The starting design is a nanobody modelled against a periplasmic heavy metal sensor from Bacteroidales, possibly a single domain of that protein. No binding measurements enter this account: structures and outcomes alike are computed.

Target: MKLQKMILSLIMAMVIAIPGYAQEKQNIDRKEWFKELRQYKHSFLAKELELTKEQEAKFFPIYDEMDDALWKVNRETRGLERKIAKADGKVSDLEYEKAAEAMFETKSKEGAIEKQYFAKLKSVLTPKQLFQLKRAERKFTDKLMKEHSKARAAKK

Starting nanobody: QVKLQESGGGLVQPGGSLRLSCASSVPLSNLWRTGWYRQAPGKQRELVAGINIFNETKYADSVKGRFTISRDDAKNTVFLQMNSLTTEDTAVYYCNARRFIGSGLLAYWGQGTQVTVSS

Structure prediction before any mutation:
Amino acid sequence: MKLQKMILSLIMAMVIAIPGYAQEKQNIDRKEWFKELRQYKHSFLAKELELTKEQEAKFFPIYDEMDDALWKVNRETRGLERKIAKADGKVSDLEYEKAAEAMFETKSKEGAIEKQYFAKLKSVLTPKQLFQLKRAERKFTDKLMKEHSKARAAKK
Amino acid sequence: QVKLQESGGGLVQPGGSLRLSCASSVPLSNLWRTGWYRQAPGKQRELVAGINIFNETKYADSVKGRFTISRDDAKNTVFLQMNSLTTEDTAVYYCNARRFIGSGLLAYWGQGTQVTVSS
């Protein structure tokens, strides 16, 4: 712990002092990533759905609460998928069956959450905006995937 | 690799104006947001102005009404117009950009350009 702290301090000092540090990239931690991604998604959806400022103020708190709930439900399934992948194919038929059941159960829970929050969103969005929400979400995902592909290509 | 190159810094008298430019090696549409930070001696680096790919802008309270950020997608360049400069604006100004990569976020920085406001 002390050595790691010292190394990080030396790296920061060296990066600041080295010509070209100002042109170097750095990874942003996961908390910053979530914050930035949420802001990006808000701006994208507001434009795509043509939200009014009043709608933005009411919609995004509800929408973010729904996203947080969906993320929590998915956490166990993601952990289970990693465990199975790490077992290198040494997983019993029963373990595979239980994992598959958990994945289907997660889908059911996601549907229930979305249905609950859809009812809340009906008081904020027009019927047209509600209908277009899933398409707007798909467009955002597609845009993010394109940006990921461009970043991977630039690394090469 | 995203490379950011600043220009337009220099020495100016109080009340004067400067225009900073930040040229990007990639289209600005590839960058979620770009902006300007500054760091005066002995102080922490602070946000001055930002602009995202939807042209939404943000300003530090200390520069509102005096500074204007803009972007020219055809030139891959972000500008900071600085008017009514005071000695409090003396700092190194850095261009910054943010780019998403899957589940990660990368920040890129320029080398910085000195702005000195002095009689």

Numbering is sequential along each chain, with no antibody scheme. The nanobody sits mainly on a helical stretch of the target. In CDR1, W32 and R33 engage target E36, while in CDR2, I53 and F54 lie against target Y40. CDR3 places R98 beside target E32 and E36, and F100 and L105 against target W33. Each round makes replacements in the template, the best nanobody so far.

## Round 1: L106N

CDR3 residue L106 rests against target N27, so what does L106N do? Predicted affinity falls sharply. The variant has no reliable pose, and the lone original contact does little to explain so large an effect.

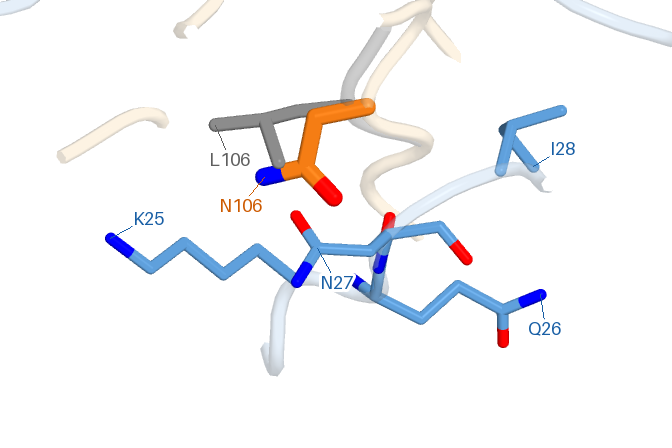
L106N overlaid on the earlier pose, with the old side chain gray, the new one orange and target K25, Q26, N27 and I28 blue. These views use one predicted model apiece and draw its polar contacts as dashes; some don't hold up in repeat predictions, and the text doesn't count them.

## Round 2: I53S and S103L

I53 in CDR2 touches target Y40, and S103 in CDR3 makes a backbone hydrogen bond to target W33. How do I53S and S103L fare together? Predicted affinity is essentially unchanged, so the template stays. In a shifted pose, L103 keeps that bond and meets target I11, M14, V15 and H148, while S53 finds no lasting partner. Gains and losses may cancel.

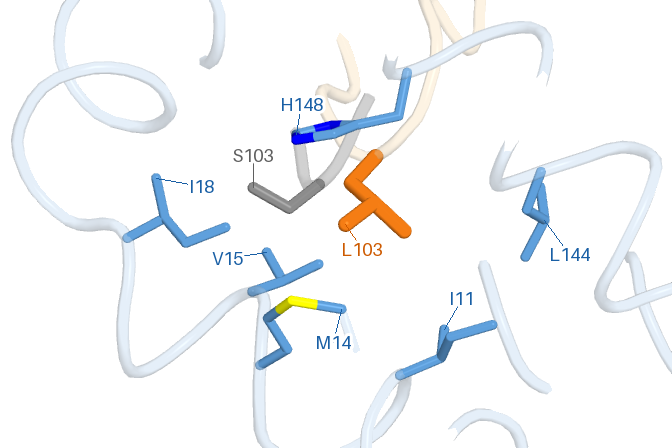
S103L near target I11, M14, V15 and H148, with the old binder overlaid on the new pose.

## Round 3: L106V

What happens when L106V shortens the side chain that touches target N27? The variant badly underperforms in silico, with no dependable pose. Since valine and asparagine both fare poorly, the position may need leucine's shape as well as its nonpolar character.

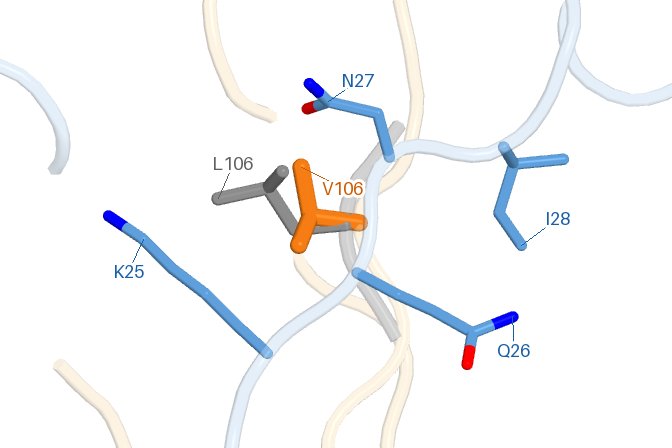
L106V overlaid on the earlier pose, near target K25, Q26, N27 and I28.

## Round 4: L105N

L105 in CDR3 lies against target W33 and E36. What is the effect of L105N? It is predicted to weaken binding greatly, and no convincing pose emerges. A polar amide is probably a poor cover for the tryptophan ring.

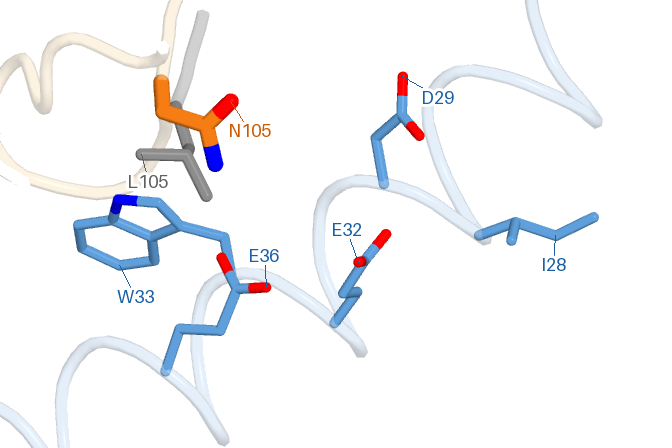
L105N with target I28, E32, W33 and E36.

## Round 5: R99I and S103G

CDR3 residue R99 only grazes target K150, A151 and A154, while S103 bonds to target W33 through its backbone. What follows from R99I with S103G? Predicted affinity decreases steeply, and the pose becomes uncertain. Either replacement could disturb the loop's shape, but their effects cannot be separated.

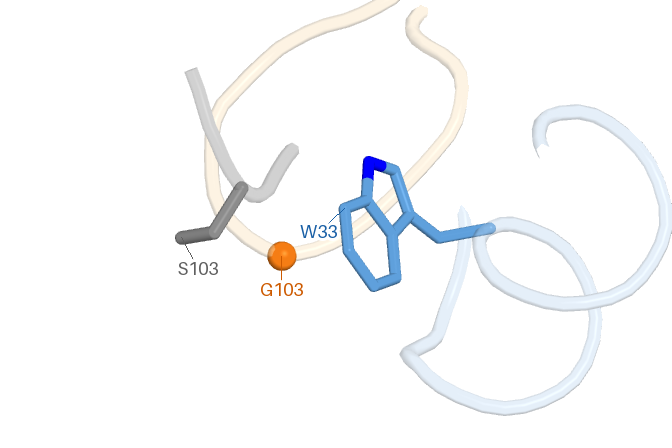
S103G overlaid on the earlier pose, beside target W33.

## Round 6: S103L and A107G

S103 has its backbone bond to target W33, and A107 in CDR3 brushes target E24, K25 and Q26. How does the combination of S103L and A107G perform? It outperforms the template in silico and is carried forward. L103 lies against target W33, G107 pairs backbone to backbone with target Q26, and binder I101 gains a backbone hydrogen bond to target H148. Leucine may add nonpolar contact while glycine lets the chains approach, though neither can be credited alone.

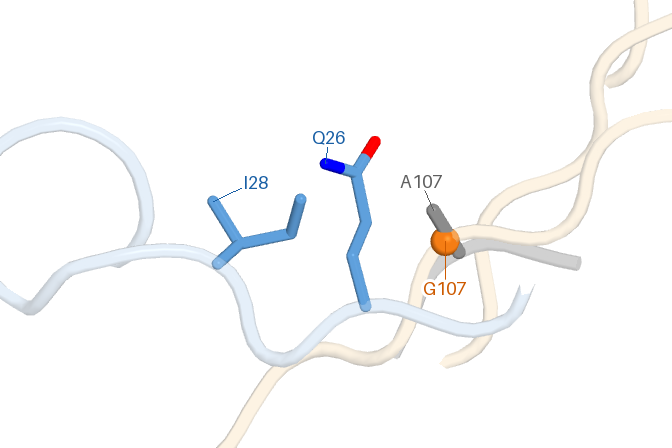
A107G with target Q26 and I28.

## Round 7: R98K

R98 forms salt bridges with target E32 and E36. What does R98K, which keeps the charge, change? Predicted affinity falls. Lysine still bridges to E32 but merely touches E36, and binder I101 and L105 lose backbone bonds to target H148 and I28. Positive charge alone seems insufficient to hold this arrangement.

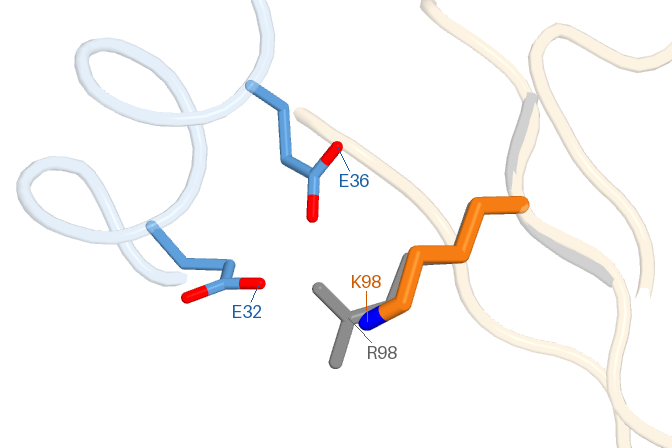
R98K near target E32 and E36, with the old binder overlaid on the new pose.

## Round 8: I53L and G104I

I53 rests on target Y40, and G104 in CDR3 scarcely reaches target W33. What comes of I53L with G104I? The pair is predicted to strengthen binding and joins the template. The pose shifts: I104 meets target V15, L53 nearly leaves Y40, binder L103 reaches target L10, and binder N96 hydrogen-bonds to target Q26. Binder F100 loses contact with target W33 and L144. Added nonpolar contact at the loop tip is a plausible cause, but neither replacement is tested alone.

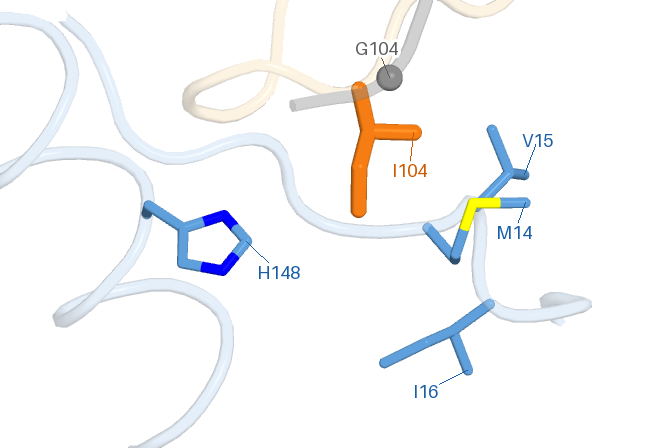
G104I near target M14, V15, I16 and H148, with the old binder overlaid on the new pose.

## Round 9: L103G

L103 now nestles among target L10, W33 and L144, with a backbone bond to W33. How does L103G affect the design? It is predicted to be harmful. The backbone bond survives, but the side-chain contacts vanish, the pose moves, and binder N96 and W109 release target Q26. This single replacement suggests that leucine's nonpolar bulk contributes.

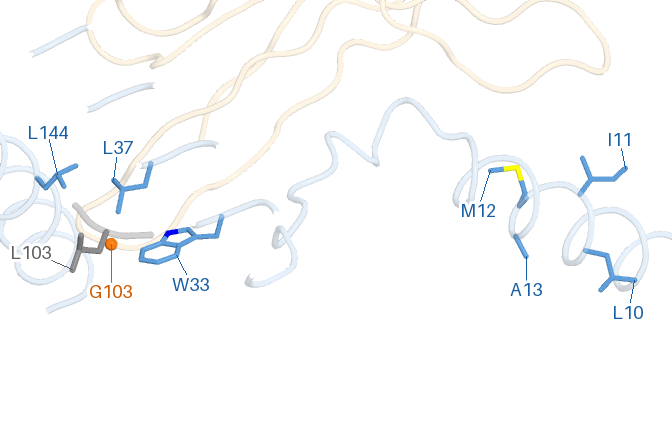
L103G with target L10, W33, L37 and L144.

## Round 10: R98E

R98 touches target I28 and bridges to target E32 and E36. What if R98E reverses its charge? Predicted affinity plunges, leaving no trustworthy pose. Repulsion from the target's glutamates is the likely reason.

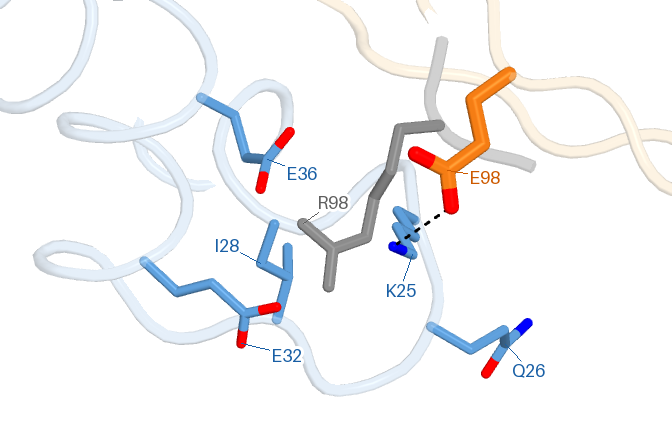
R98E with target Q26, I28, E32 and E36.

## Round 11: R98N

What if R98N puts a neutral amide in place of the arginine beside target I28, E32 and E36? The replacement is predicted to be harmless but no better, and the template keeps arginine. In a shifted pose, N98 hydrogen-bonds to E36, while binder N96 and W109 lose target Q26. Salt bridges here therefore appear dispensable. Arginine and asparagine both bond to E36 whereas lysine does not, which may explain the pattern.

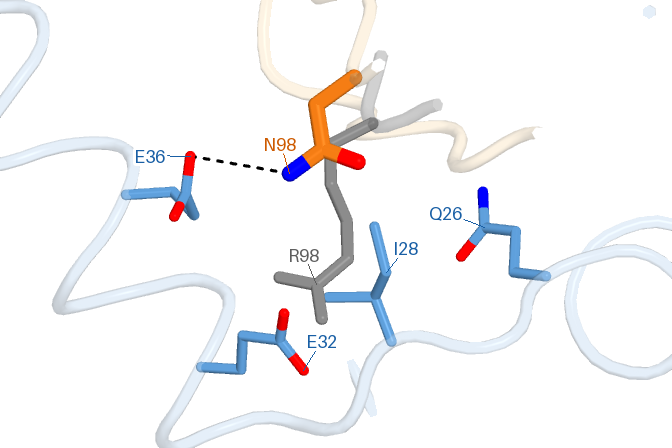
R98N with target Q26, I28, E32 and E36.

## Round 12: L103H and Y108L

L103 contacts target L10, W33 and L144, and Y108 in CDR3 touches target A22. How do L103H and Y108L compare with the template? Together they underperform in silico. H103 keeps its hold on W33 but not on L10 or L144, and L108 only skims target E24, K25 and Q26. Histidine may be too polar for this patch, although losing the tyrosine could also matter.

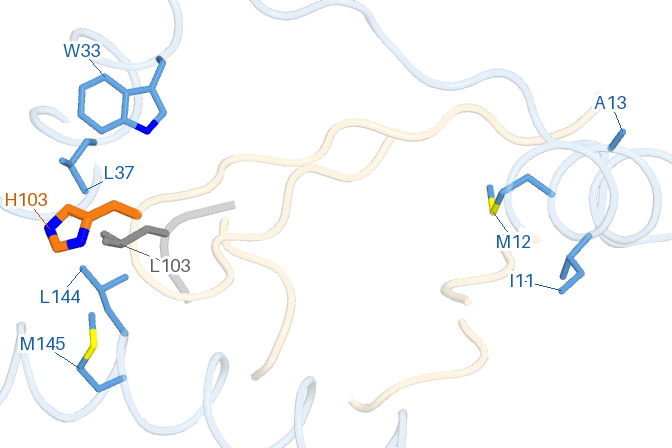
L103H with target I11, W33, L37 and L144.

## Round 13: F54M and L103T

F54 in CDR2 spans target Y40, S43, F44 and K47, while L103 sits among target L10, W33 and L144. What is the result of F54M with L103T? Predicted affinity decreases. M54 retains S43 and K47 but loses the aromatic partners. T103 keeps the backbone bond to W33, yet its side chain touches target V15 instead. Reduced nonpolar contact at either site could be responsible.

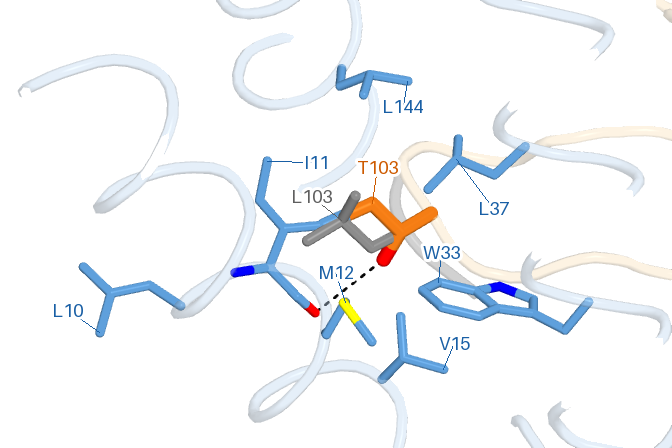
L103T with target L10, V15, W33 and L144.

## Round 14: L105I

L105 lies against target I28, W33 and E36. What does its isomer do in L105I? The replacement is predicted to weaken binding. Isoleucine touches the same residues, so those contacts do not explain the result. Binder I104 gains target Y21, but N96 and W109 lose target Q26, hinting that branching nearer the backbone alters how the loop sits.

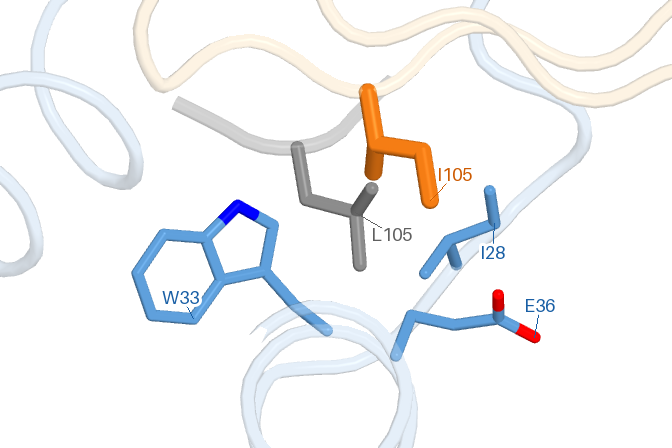
L105I with target I28, W33 and E36.

## Round 15: F54K and G107P

F54 covers target Y40, S43, F44 and K47, and G107 now lightly touches target E24, K25, Q26 and I28. Where do F54K and G107P lead? Predicted affinity falls. In a shifted pose, K54 keeps only S43 and P107 rests on Q26. Binder E56, N96 and R98 lose their bonds to target S43, Q26 and E36, respectively. The missing ring, a stiffer backbone or both may be responsible.

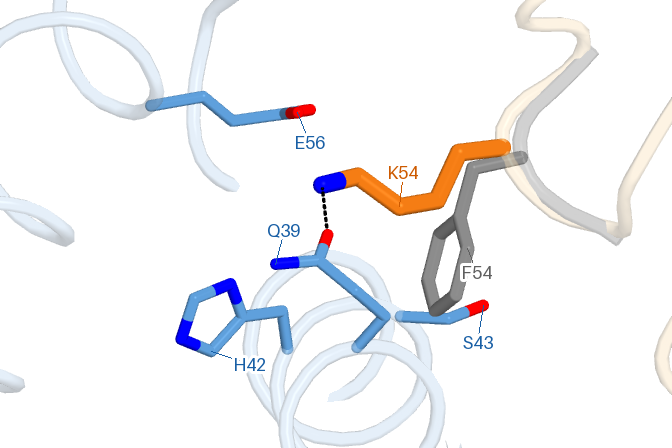
F54K near target Q39, H42, S43 and E56, with the old binder overlaid on the new pose.

## Round 16: F100W

F100 in CDR3 rests on target E36, L37 and Y40. What does F100W do there? Predicted affinity rises, and the replacement is kept. Tryptophan holds those contacts and adds target W33, probably because its larger ring spans more of the helix face.

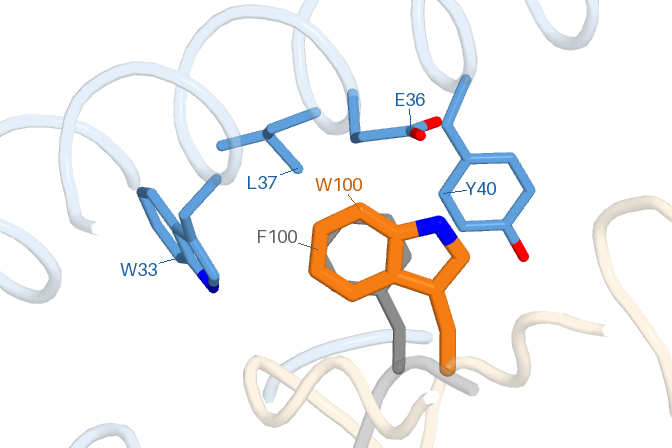
F100W with target W33, E36, L37 and Y40.

## What the predictions favor

The best design carries I53L, F100W, S103L, G104I and A107G. It far outperforms the starting nanobody in silico, although its modelled interface is only moderately certain.

Final nanobody: QVKLQESGGGLVQPGGSLRLSCASSVPLSNLWRTGWYRQAPGKQRELVAGINLFNETKYADSVKGRFTISRDDAKNTVFLQMNSLTTEDTAVYYCNARRWIGLILLGYWGQGTQVTVSS

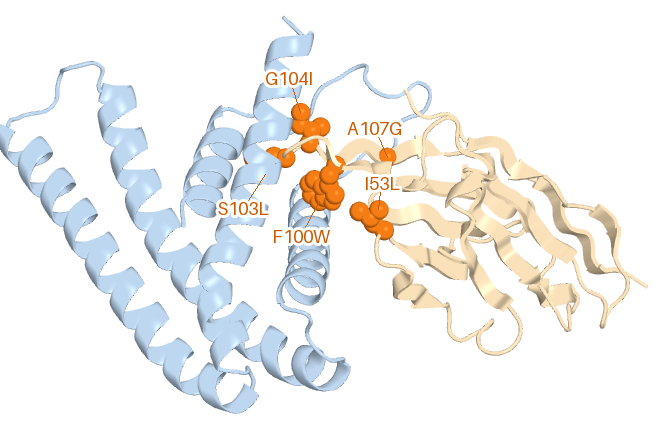
The final complex, with the target pale blue, the binder pale orange and side chains that differ from the start as orange spheres.

The predictions favor a nonpolar CDR3 gathered around target W33. Binder position 100 prefers tryptophan to phenylalanine across target W33, E36, L37 and Y40. Leucine suits binder position 103, where it finally contacts target I7, L10, W33, L144 and H148. Leucines also suit binder positions 105, against target I28, W33 and E36, and 106, which ends up against target Y21.

Beside target E32 and E36, binder position 98 does about equally well with arginine or asparagine, apparently needing a well-placed hydrogen-bond donor more than a charge. Binder W32 and R33 also engage target E36, but are untested. Support for F54 against target S43, F44 and K47, for I104 against target I18 and H148, and for a flexible G107 comes only from paired replacements.

In the binder, the predictions argue against glutamate or lysine at 98, glycine at 103, asparagine or isoleucine at 105, and asparagine or valine at 106. Even a chemically similar side chain can lower predicted affinity on this surface.